# Shaping a nanobody against a Pam3 gp18 plug domain

Let's begin with the surface our nanobody covered: a patch of strands and loops, with hydrophobic side chains, exposed backbone and a few acidic groups. It belongs to a Bacillales protein containing a cyanophage Pam3 baseplate plug gp18 domain. Every structure and outcome here came from a computational model, so each is plausible but unconfirmed by experiment.

The target sequence: MGRVIEIKKNMIPYRFEIVLCSELFSFLVDYNAVSDSFSVDLYKDQELIVSGEQLVYGSPLFADFSDTRLPSVDLIPCDEANNETVVTWSNLSESVFLFVVEKDGAL

The starting nanobody: EVQLVESGGGVVQPGGSLRLSCVASRIIVSNNFMAWYRQTPGNQRDWLATILRSGTGRYADSVKGRFTVSRDNAKNTVYLQMNSLRPEDTALYYCRDLLYNYWGQGTLVTVSS

A model of the two together, with the target as the first chain:
Amino acid sequence: MGRVIEIKKNMIPYRFEIVLCSELFSFLVDYNAVSDSFSVDLYKDQELIVSGEQLVYGSPLFADFSDTRLPSVDLIPCDEANNETVVTWSNLSESVFLFVVEKDGAL
Amino acid sequence: EVQLVESGGGVVQPGGSLRLSCVASRIIVSNNFMAWYRQTPGNQRDWLATILRSGTGRYADSVKGRFTVSRDNAKNTVYLQMNSLRPEDTALYYCRDLLYNYWGQGTLVTVSS
Repeated sequence: MGRVIEIKKNMIPYRFEIVLCSELFSFLVDYNAVSDSFSVDLYKDQELIVSGEQLVYGSPLFADFSDTRLPSVDLIPCDEANNETVVTWSNLSESVFLFVVEKDGAL
Repeated sequence: EVQLVESGGGVVQPGGSLRLSCVASRIIVSNNFMAWYRQTPGNQRDWLATILRSGTGRYADSVKGRFTVSRDNAKNTVYLQMNSLRPEDTALYYCRDLLYNYWGQGTLVTVSS
């Protein structure tokens, strides 16, 4: 199993930096209590690349964007046991985590 | 060792349909996060669909409504039903066990008139 990105939900809204594919990115994490959903804004070199990307269980973040500045990994909200179906306040950072998954594999 | 073998690719006209299969060995597809990706020359592999343990599919916007992921647990096989195919769907299609980073060798789909 690969690396996970820890989201500190009690600090939301907040920004953190992380190295992905040897490149530095900045995430701004937010939560919408009405819809019980999380979103991220993605920055690189202080430039906003993607705004309001929702964490959707089993779907890689940014999958529908073709920007070459995006990190070359899949960031997937899921639980290791594959027992959940949605991302919620109650399960994020408890059973559901944001997994970092390599795109190219070992071909 | 884990093996994933894709099949069902071929040449099809625009608007046509194909069903891809991914037969797994040494893993149980119903216990793992199985997904479909595709790749065009010179590009990274793009995620298309994930099948959840419940059988629910998640889809990239580019294929939503046209592609359907499913599974046959008795045959340890994951399927990708592709309808309303377009020339831009021409690619090498891979199945994958997401969380353990296992890939198949791919099956080629060519959509051309």

Numbering runs sequentially along each chain, without an antibody numbering scheme. At the outset, the binder's CDR1 and CDR2 lay against the target loops carrying Tyr57 and Asn82. CDR3 reached the target's strand residues Asp74, Ile76, Cys78 and Phe99, while framework Trp47 rested on its Ser59, Pro60 and Ala63. Each candidate was compared with the parent sequence, meaning the best design up to that point.

## L52A

Against the parent sequence, L52A went down as far worse in the predictions. The binder's Leu52, in CDR2, had packed on the target's Tyr57; with alanine, no reliable binding pose emerged. A lone methyl group was probably too small to support that aromatic ring.

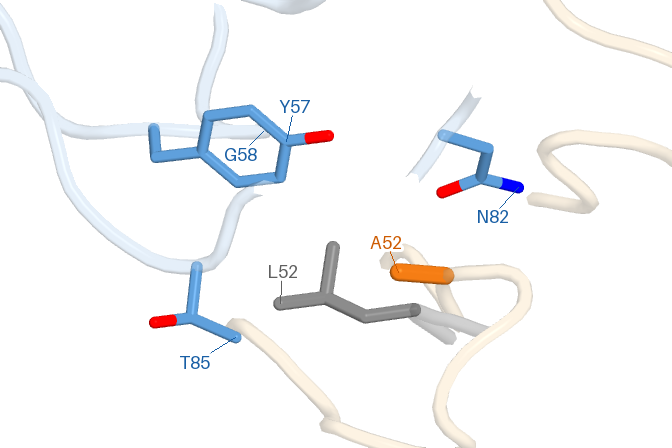
L52A near the target's Tyr57, Gly58, Asn82 and Thr85, with the old side chain gray, the new one orange and target residues blue. Here and below, any dashes link polar atoms that lie close in one sampled model; a bond that most other predictions lack is treated as absent in the text.

## R53Q

With R53Q built in, the target was predicted to find an essentially unchanged partner. Arg53 in CDR2 had packed on the target's Asn82 and hydrogen-bonded to its backbone and to Asn83. Glutamine kept only the packing, suggesting that those bonds added little, as often happens when water competes for them. The parent sequence stayed.

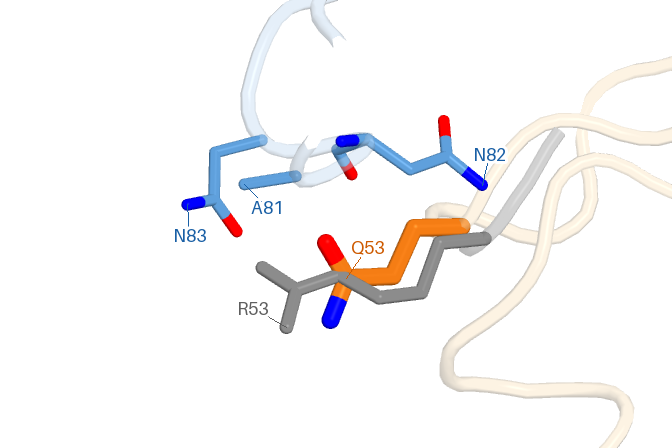
R53Q beside the target's Ala81, Asn82 and Asn83.

## L52I+R53P

Set against the parent sequence, L52I+R53P showed superior predicted binding and was carried forward. Ile52 retained the target's Tyr57 and also reached Thr85. Pro53 gave up arginine's hydrogen bonds but still packed on Asn82.

Nearby, the binder's Asn31 gained a backbone hydrogen bond to Asn82, and its Phe33 and Thr50 settled against Gly58, although Phe33 lost Asn82 and Leu99 lost the target's Phe99. Isoleucine's branching may have fitted better, and proline may have steadied the loop, but we can credit only the pair.

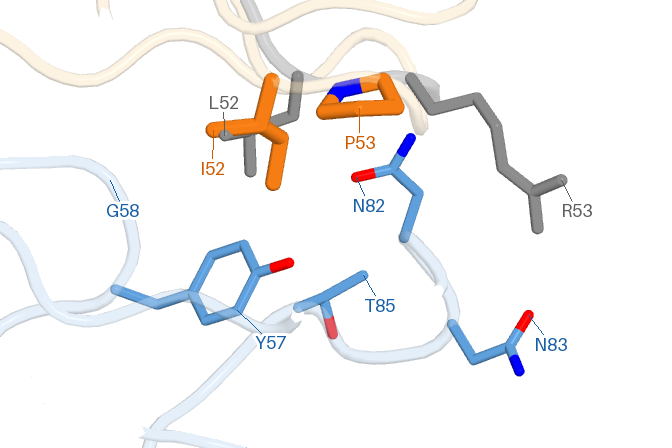
L52I+R53P among the target's Tyr57, Gly58, Asn82, Asn83 and Thr85.

## T50N+I52V

The takeaway for T50N+I52V was that predicted binding deteriorated sharply. In CDR2, Asn50 kept threonine's hydrogen bond to the target's Gly58 backbone but lost the packing there. Val52, one carbon shorter than isoleucine, let go of Tyr57 and Thr85 and merely grazed Gly58. Both substitutions thinned the nonpolar contact, so either could have contributed.

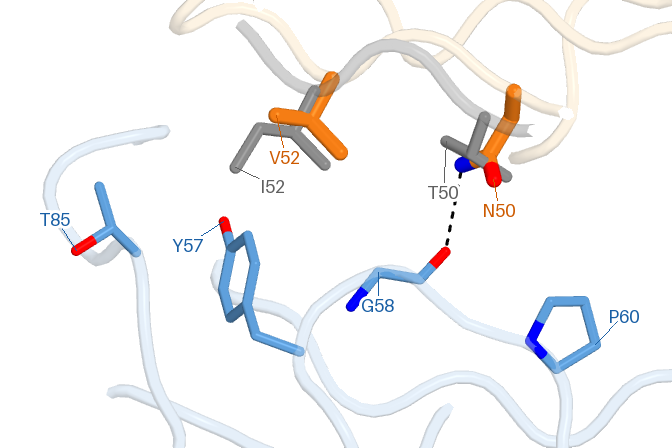
T50N+I52V near the target's Tyr57, Gly58, Pro60 and Thr85.

## N101K

The computed effect of N101K on affinity was strongly detrimental. The binder's Asn101, in CDR3, had packed on the target's Val101. Lysine exchanged that for a salt bridge with Glu102, and the binder's Thr50 lost its packing on Gly58. A salt bridge looks attractive on paper, but one made by a long, flexible side chain apparently could not replace the close fit.

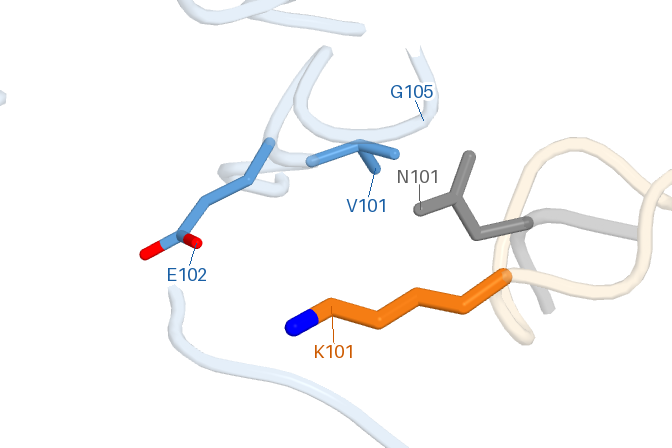
N101K beside the target's Val101, Glu102 and Gly105.

## T50Q

Taken alone, T50Q was expected to bind far less tightly than the parent sequence. Glutamine also preserved the hydrogen bond to the target's Gly58 while losing the packing. The framework suffered too: Tyr37 lost its hydrogen bond to the target's Asp74, and Trp47 came off Ser59 and Pro60. Despite new contacts from the binder's Arg58 and Leu98, the longer side chain seems to have disturbed how the nanobody sat.

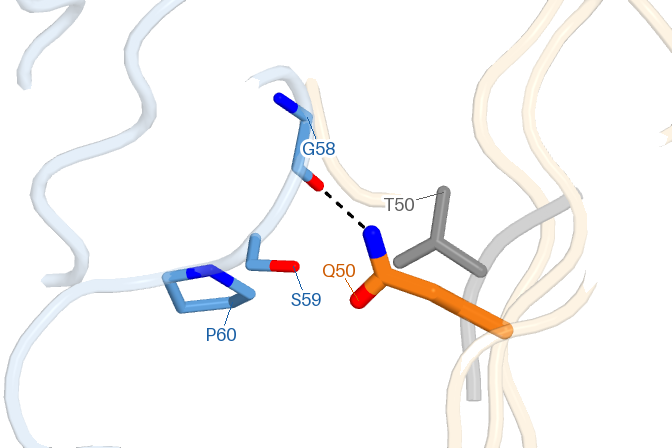
T50Q against the target's Gly58, Ser59 and Pro60.

## N31K+F33L

N31K+F33L went down as a predicted improvement and became the parent sequence. In CDR1, Lys31 made the same backbone hydrogen bond to the target's Asn82 as asparagine had. Leu33 kept Cys78 but dropped phenylalanine's contacts with Tyr57 and Gly58.

The gains came elsewhere: the binder's Gln44 hydrogen-bonded to Ser72 and Lys103, and its Leu99 regained the target's Phe99. Perhaps a smaller residue at 33 let the surfaces settle together, though neither substitution was tested alone.

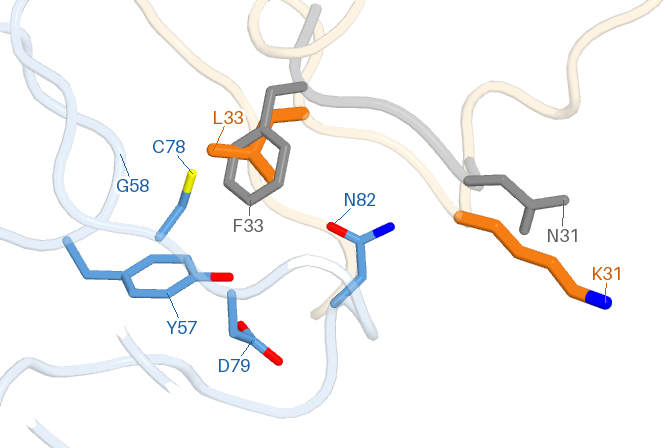
N31K+F33L near the target's Tyr57, Gly58, Cys78, Asp79 and Asn82.

## P53K+S54V

Given P53K+S54V, the target was expected to hold its partner about as tightly as before. In CDR2, Lys53 kept proline's packing on the target's Asn82 and added a hydrogen bond to Asn83, while Val54 packed on Thr85, which serine had only brushed. However, the binder's Lys31 lost its bond to Asn82, and Asn101 lost Val101 and the Glu102 backbone. Gains and losses may have cancelled, and the pair was not kept.

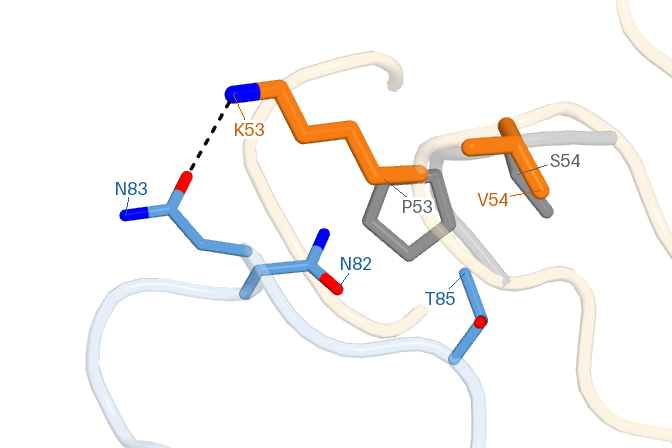
P53K+S54V beside the target's Asn82, Asn83 and Thr85.

## K31N+I52L

When K31N+I52L was set against the parent sequence, its modelled binding was far inferior. Both positions returned to their starting residues, yet Asn31 still bonded to the target's Asn82, and Leu52 still packed on Tyr57 and Thr85. Farther away, the binder's Asn101 lost Val101 and Glu102, and Trp103 lost Lys103, while Tyr100 gained Met1. The local contacts did not explain so large a drop.

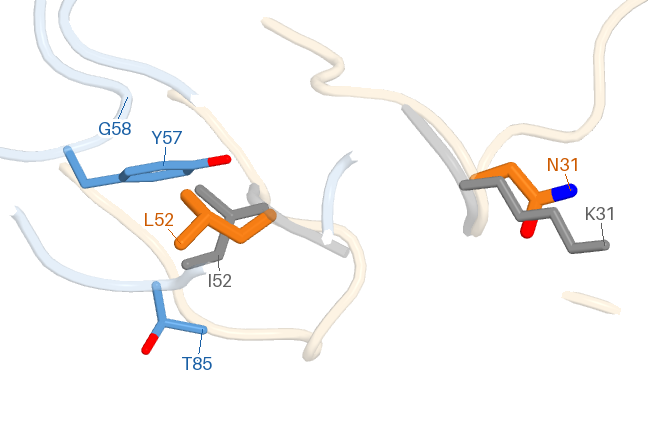
K31N+I52L near the target's Tyr57, Gly58 and Thr85.

## I52H

For I52H, the message was a steep decline in predicted binding. Histidine stayed on the target's Tyr57 and hydrogen-bonded to the Glu84 backbone, but abandoned Thr85. The binder's Thr50 also lost its packing on Gly58, and its Arg58 lost the bond to Tyr57's backbone. A flat, polar ring was presumably a poor replacement for a branched hydrocarbon here.

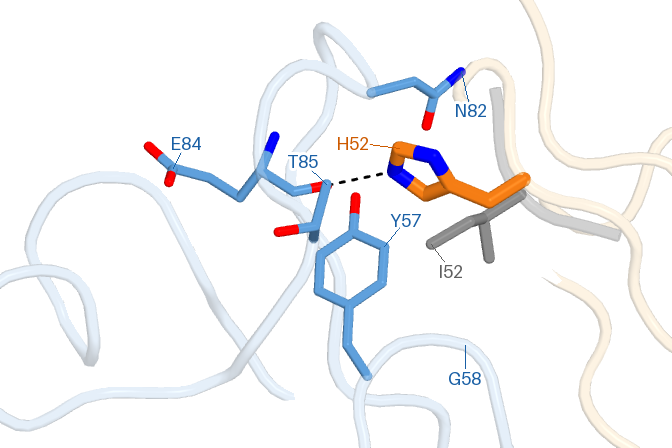
I52H among the target's Tyr57, Gly58, Asn82, Glu84 and Thr85.

## R58T+L99F

The expected effect of R58T+L99F on affinity was detrimental. Arg58 in CDR2 had bridged the backbones of the target's Tyr57 and Thr85; the shorter threonine bonded to Ser59 instead. In CDR3, the new phenylalanine kept contact with the target's Phe99 but traded Cys78 for Glu80, a less natural neighbour for a nonpolar ring. Either change could have caused the decline.

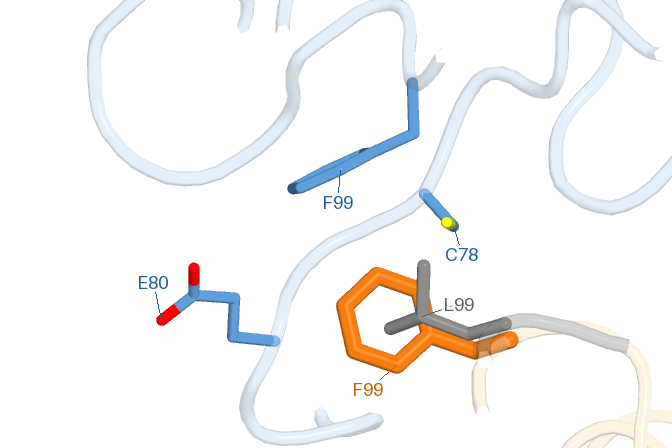
L99F beside the target's Cys78, Glu80 and Phe99.

## L98M

On its own, L98M was predicted to bind more tightly than the parent sequence, and it took over that role. Leu98 in CDR3 had packed on the target's Ile76. Methionine kept that contact and extended to Pro60, while the binder's Tyr100 picked up Met1. Its longer, flexible chain probably filled the space between a strand and a loop without introducing a charge.

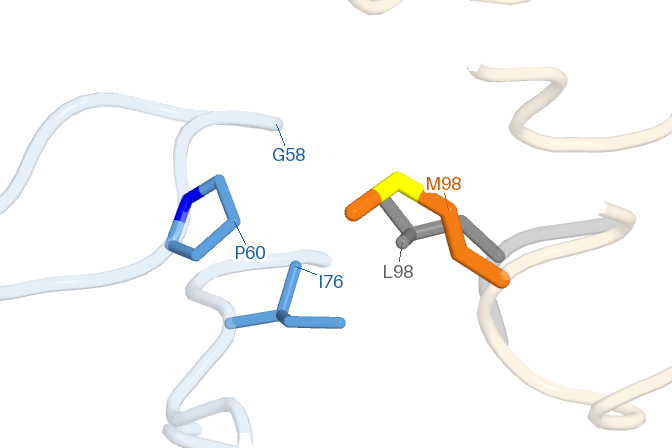
L98M among the target's Gly58, Pro60 and Ile76.

## Y100G

Y100G went down as about equivalent to the parent sequence in the model. Tyr100 in CDR3 had rested on the target's Met1, whereas glycine made no lasting contact. Removing a whole ring at so little cost suggested that this contact with the chain's end was dispensable. Tyrosine nevertheless stayed.

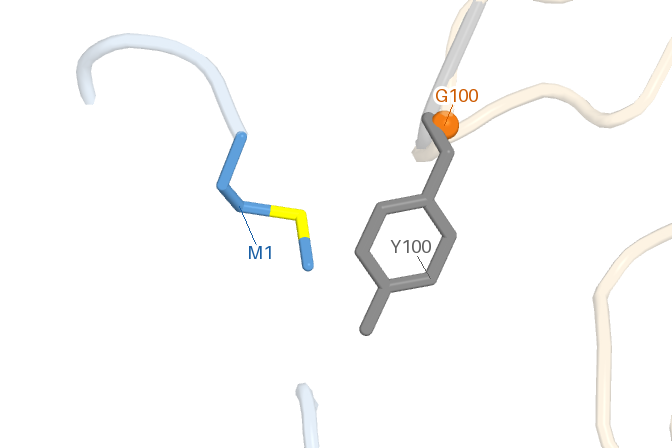
Y100G beside the target's Met1.

## I28T+Y100G

With I28T+Y100G introduced, the nanobody was predicted to remain much the same partner. Position 28, in CDR1, had no persistent target contact as isoleucine or threonine, and Gly100 again gave up the target's Met1. Neither substitution was adopted.

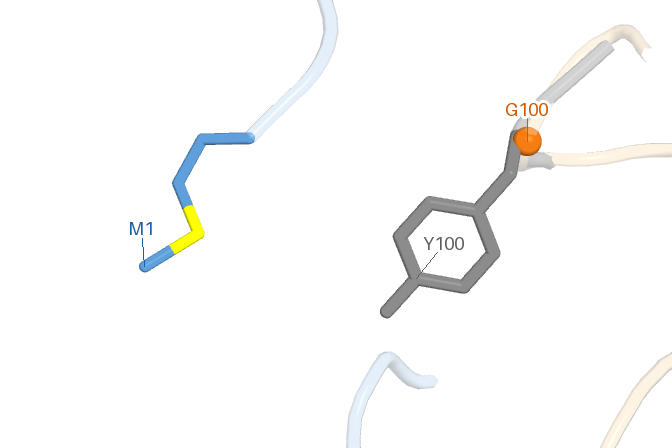
Y100G with the target's Met1.

## I28T

Compared with the parent sequence, I28T was practically indistinguishable in computed binding. Neither side chain engaged the target, so the added hydroxyl presumably faced solvent. Isoleucine remained.

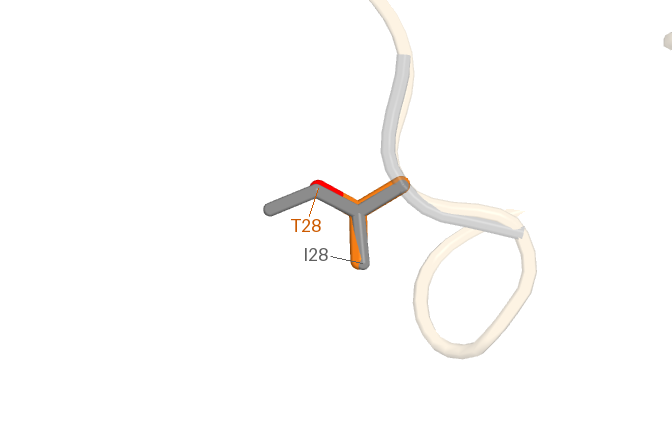
I28T, with no target residue close enough to be drawn.

## K31N+I52L

The takeaway for K31N+I52L, now on the parent sequence carrying Met98, was that predicted binding deteriorated, though less severely than before. Asn31 kept the backbone bond to the target's Asn82, and Leu52 kept Tyr57 and Thr85. Again the contacts offered no explanation, but the repetition suggested that Lys31, Ile52 or both were worth keeping.

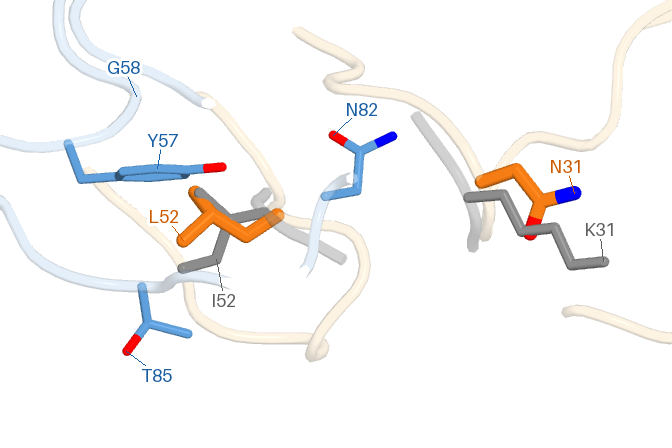
K31N+I52L near the target's Tyr57, Gly58, Asn82 and Thr85.

## I28D+Y100G

From I28D+Y100G, no appreciable effect on affinity was expected. The binder's Asp28 made no sustained contact, and Gly100 lacked tyrosine's packing on the target's Met1. Even a negative charge seemed tolerable at 28, and the parent sequence was retained.

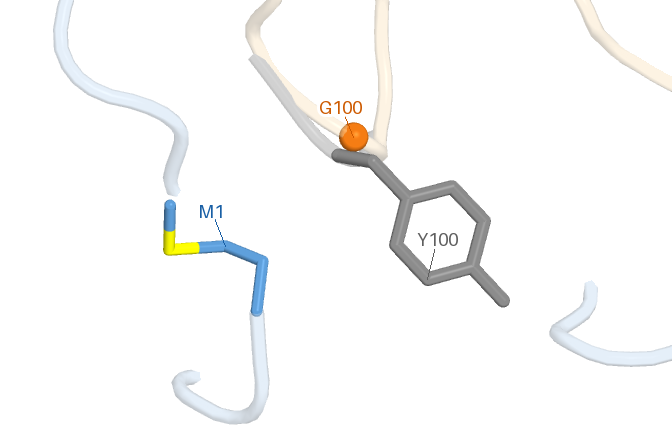
Y100G next to the target's Met1.

## What the target asked of a binder

The best design carried N31K+F33L+L52I+R53P+L98M. It was predicted to bind far better than the start, with a confidently modelled interface.

Its sequence: EVQLVESGGGVVQPGGSLRLSCVASRIIVSKNLMAWYRQTPGNQRDWLATIIPSGTGRYADSVKGRFTVSRDNAKNTVYLQMNSLRPEDTALYYCRDMLYNYWGQGTLVTVSS

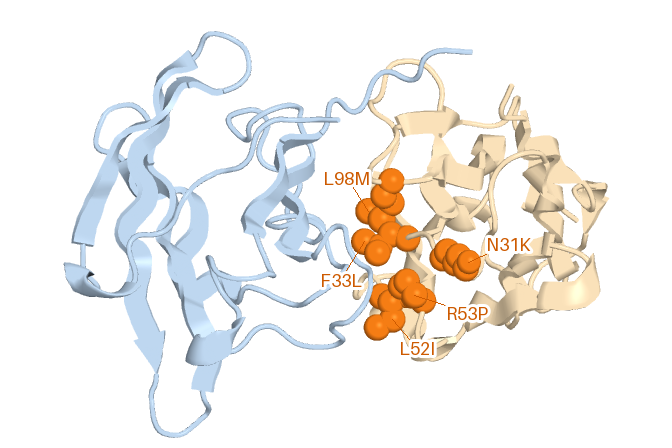
The final complex, with the target pale blue, the binder pale orange and side chains that differ from the start as orange spheres.

So what did the predictions favor? In CDR2, they favored compact Thr50, both bonding to and packing on the target's Gly58, and branched, hydrophobic Ile52 across Tyr57 and Thr85. In CDR3, they favored flexible, nonpolar Met98 spanning the target's Pro60 and Ile76, and small Asn101 against Val101.

Pro53, Lys31 and Leu33 arrived in paired substitutions, so their individual worth remained uncertain. The same caution applies to keeping the binder's long Arg58 on the target backbone and aliphatic Leu99 on Cys78 and Phe99. The binder's Tyr37 and Arg96 held the target's Asp74, and Trp47 covered the loop around Pro60, but these were never varied.

Positions 28 and 100 looked forgiving, as did 53. The changes to avoid were small or polar replacements at 52, amides at 50 and lysine at 101. Above all, the predictions favored preserving close packing over trading it for a new hydrogen bond or salt bridge.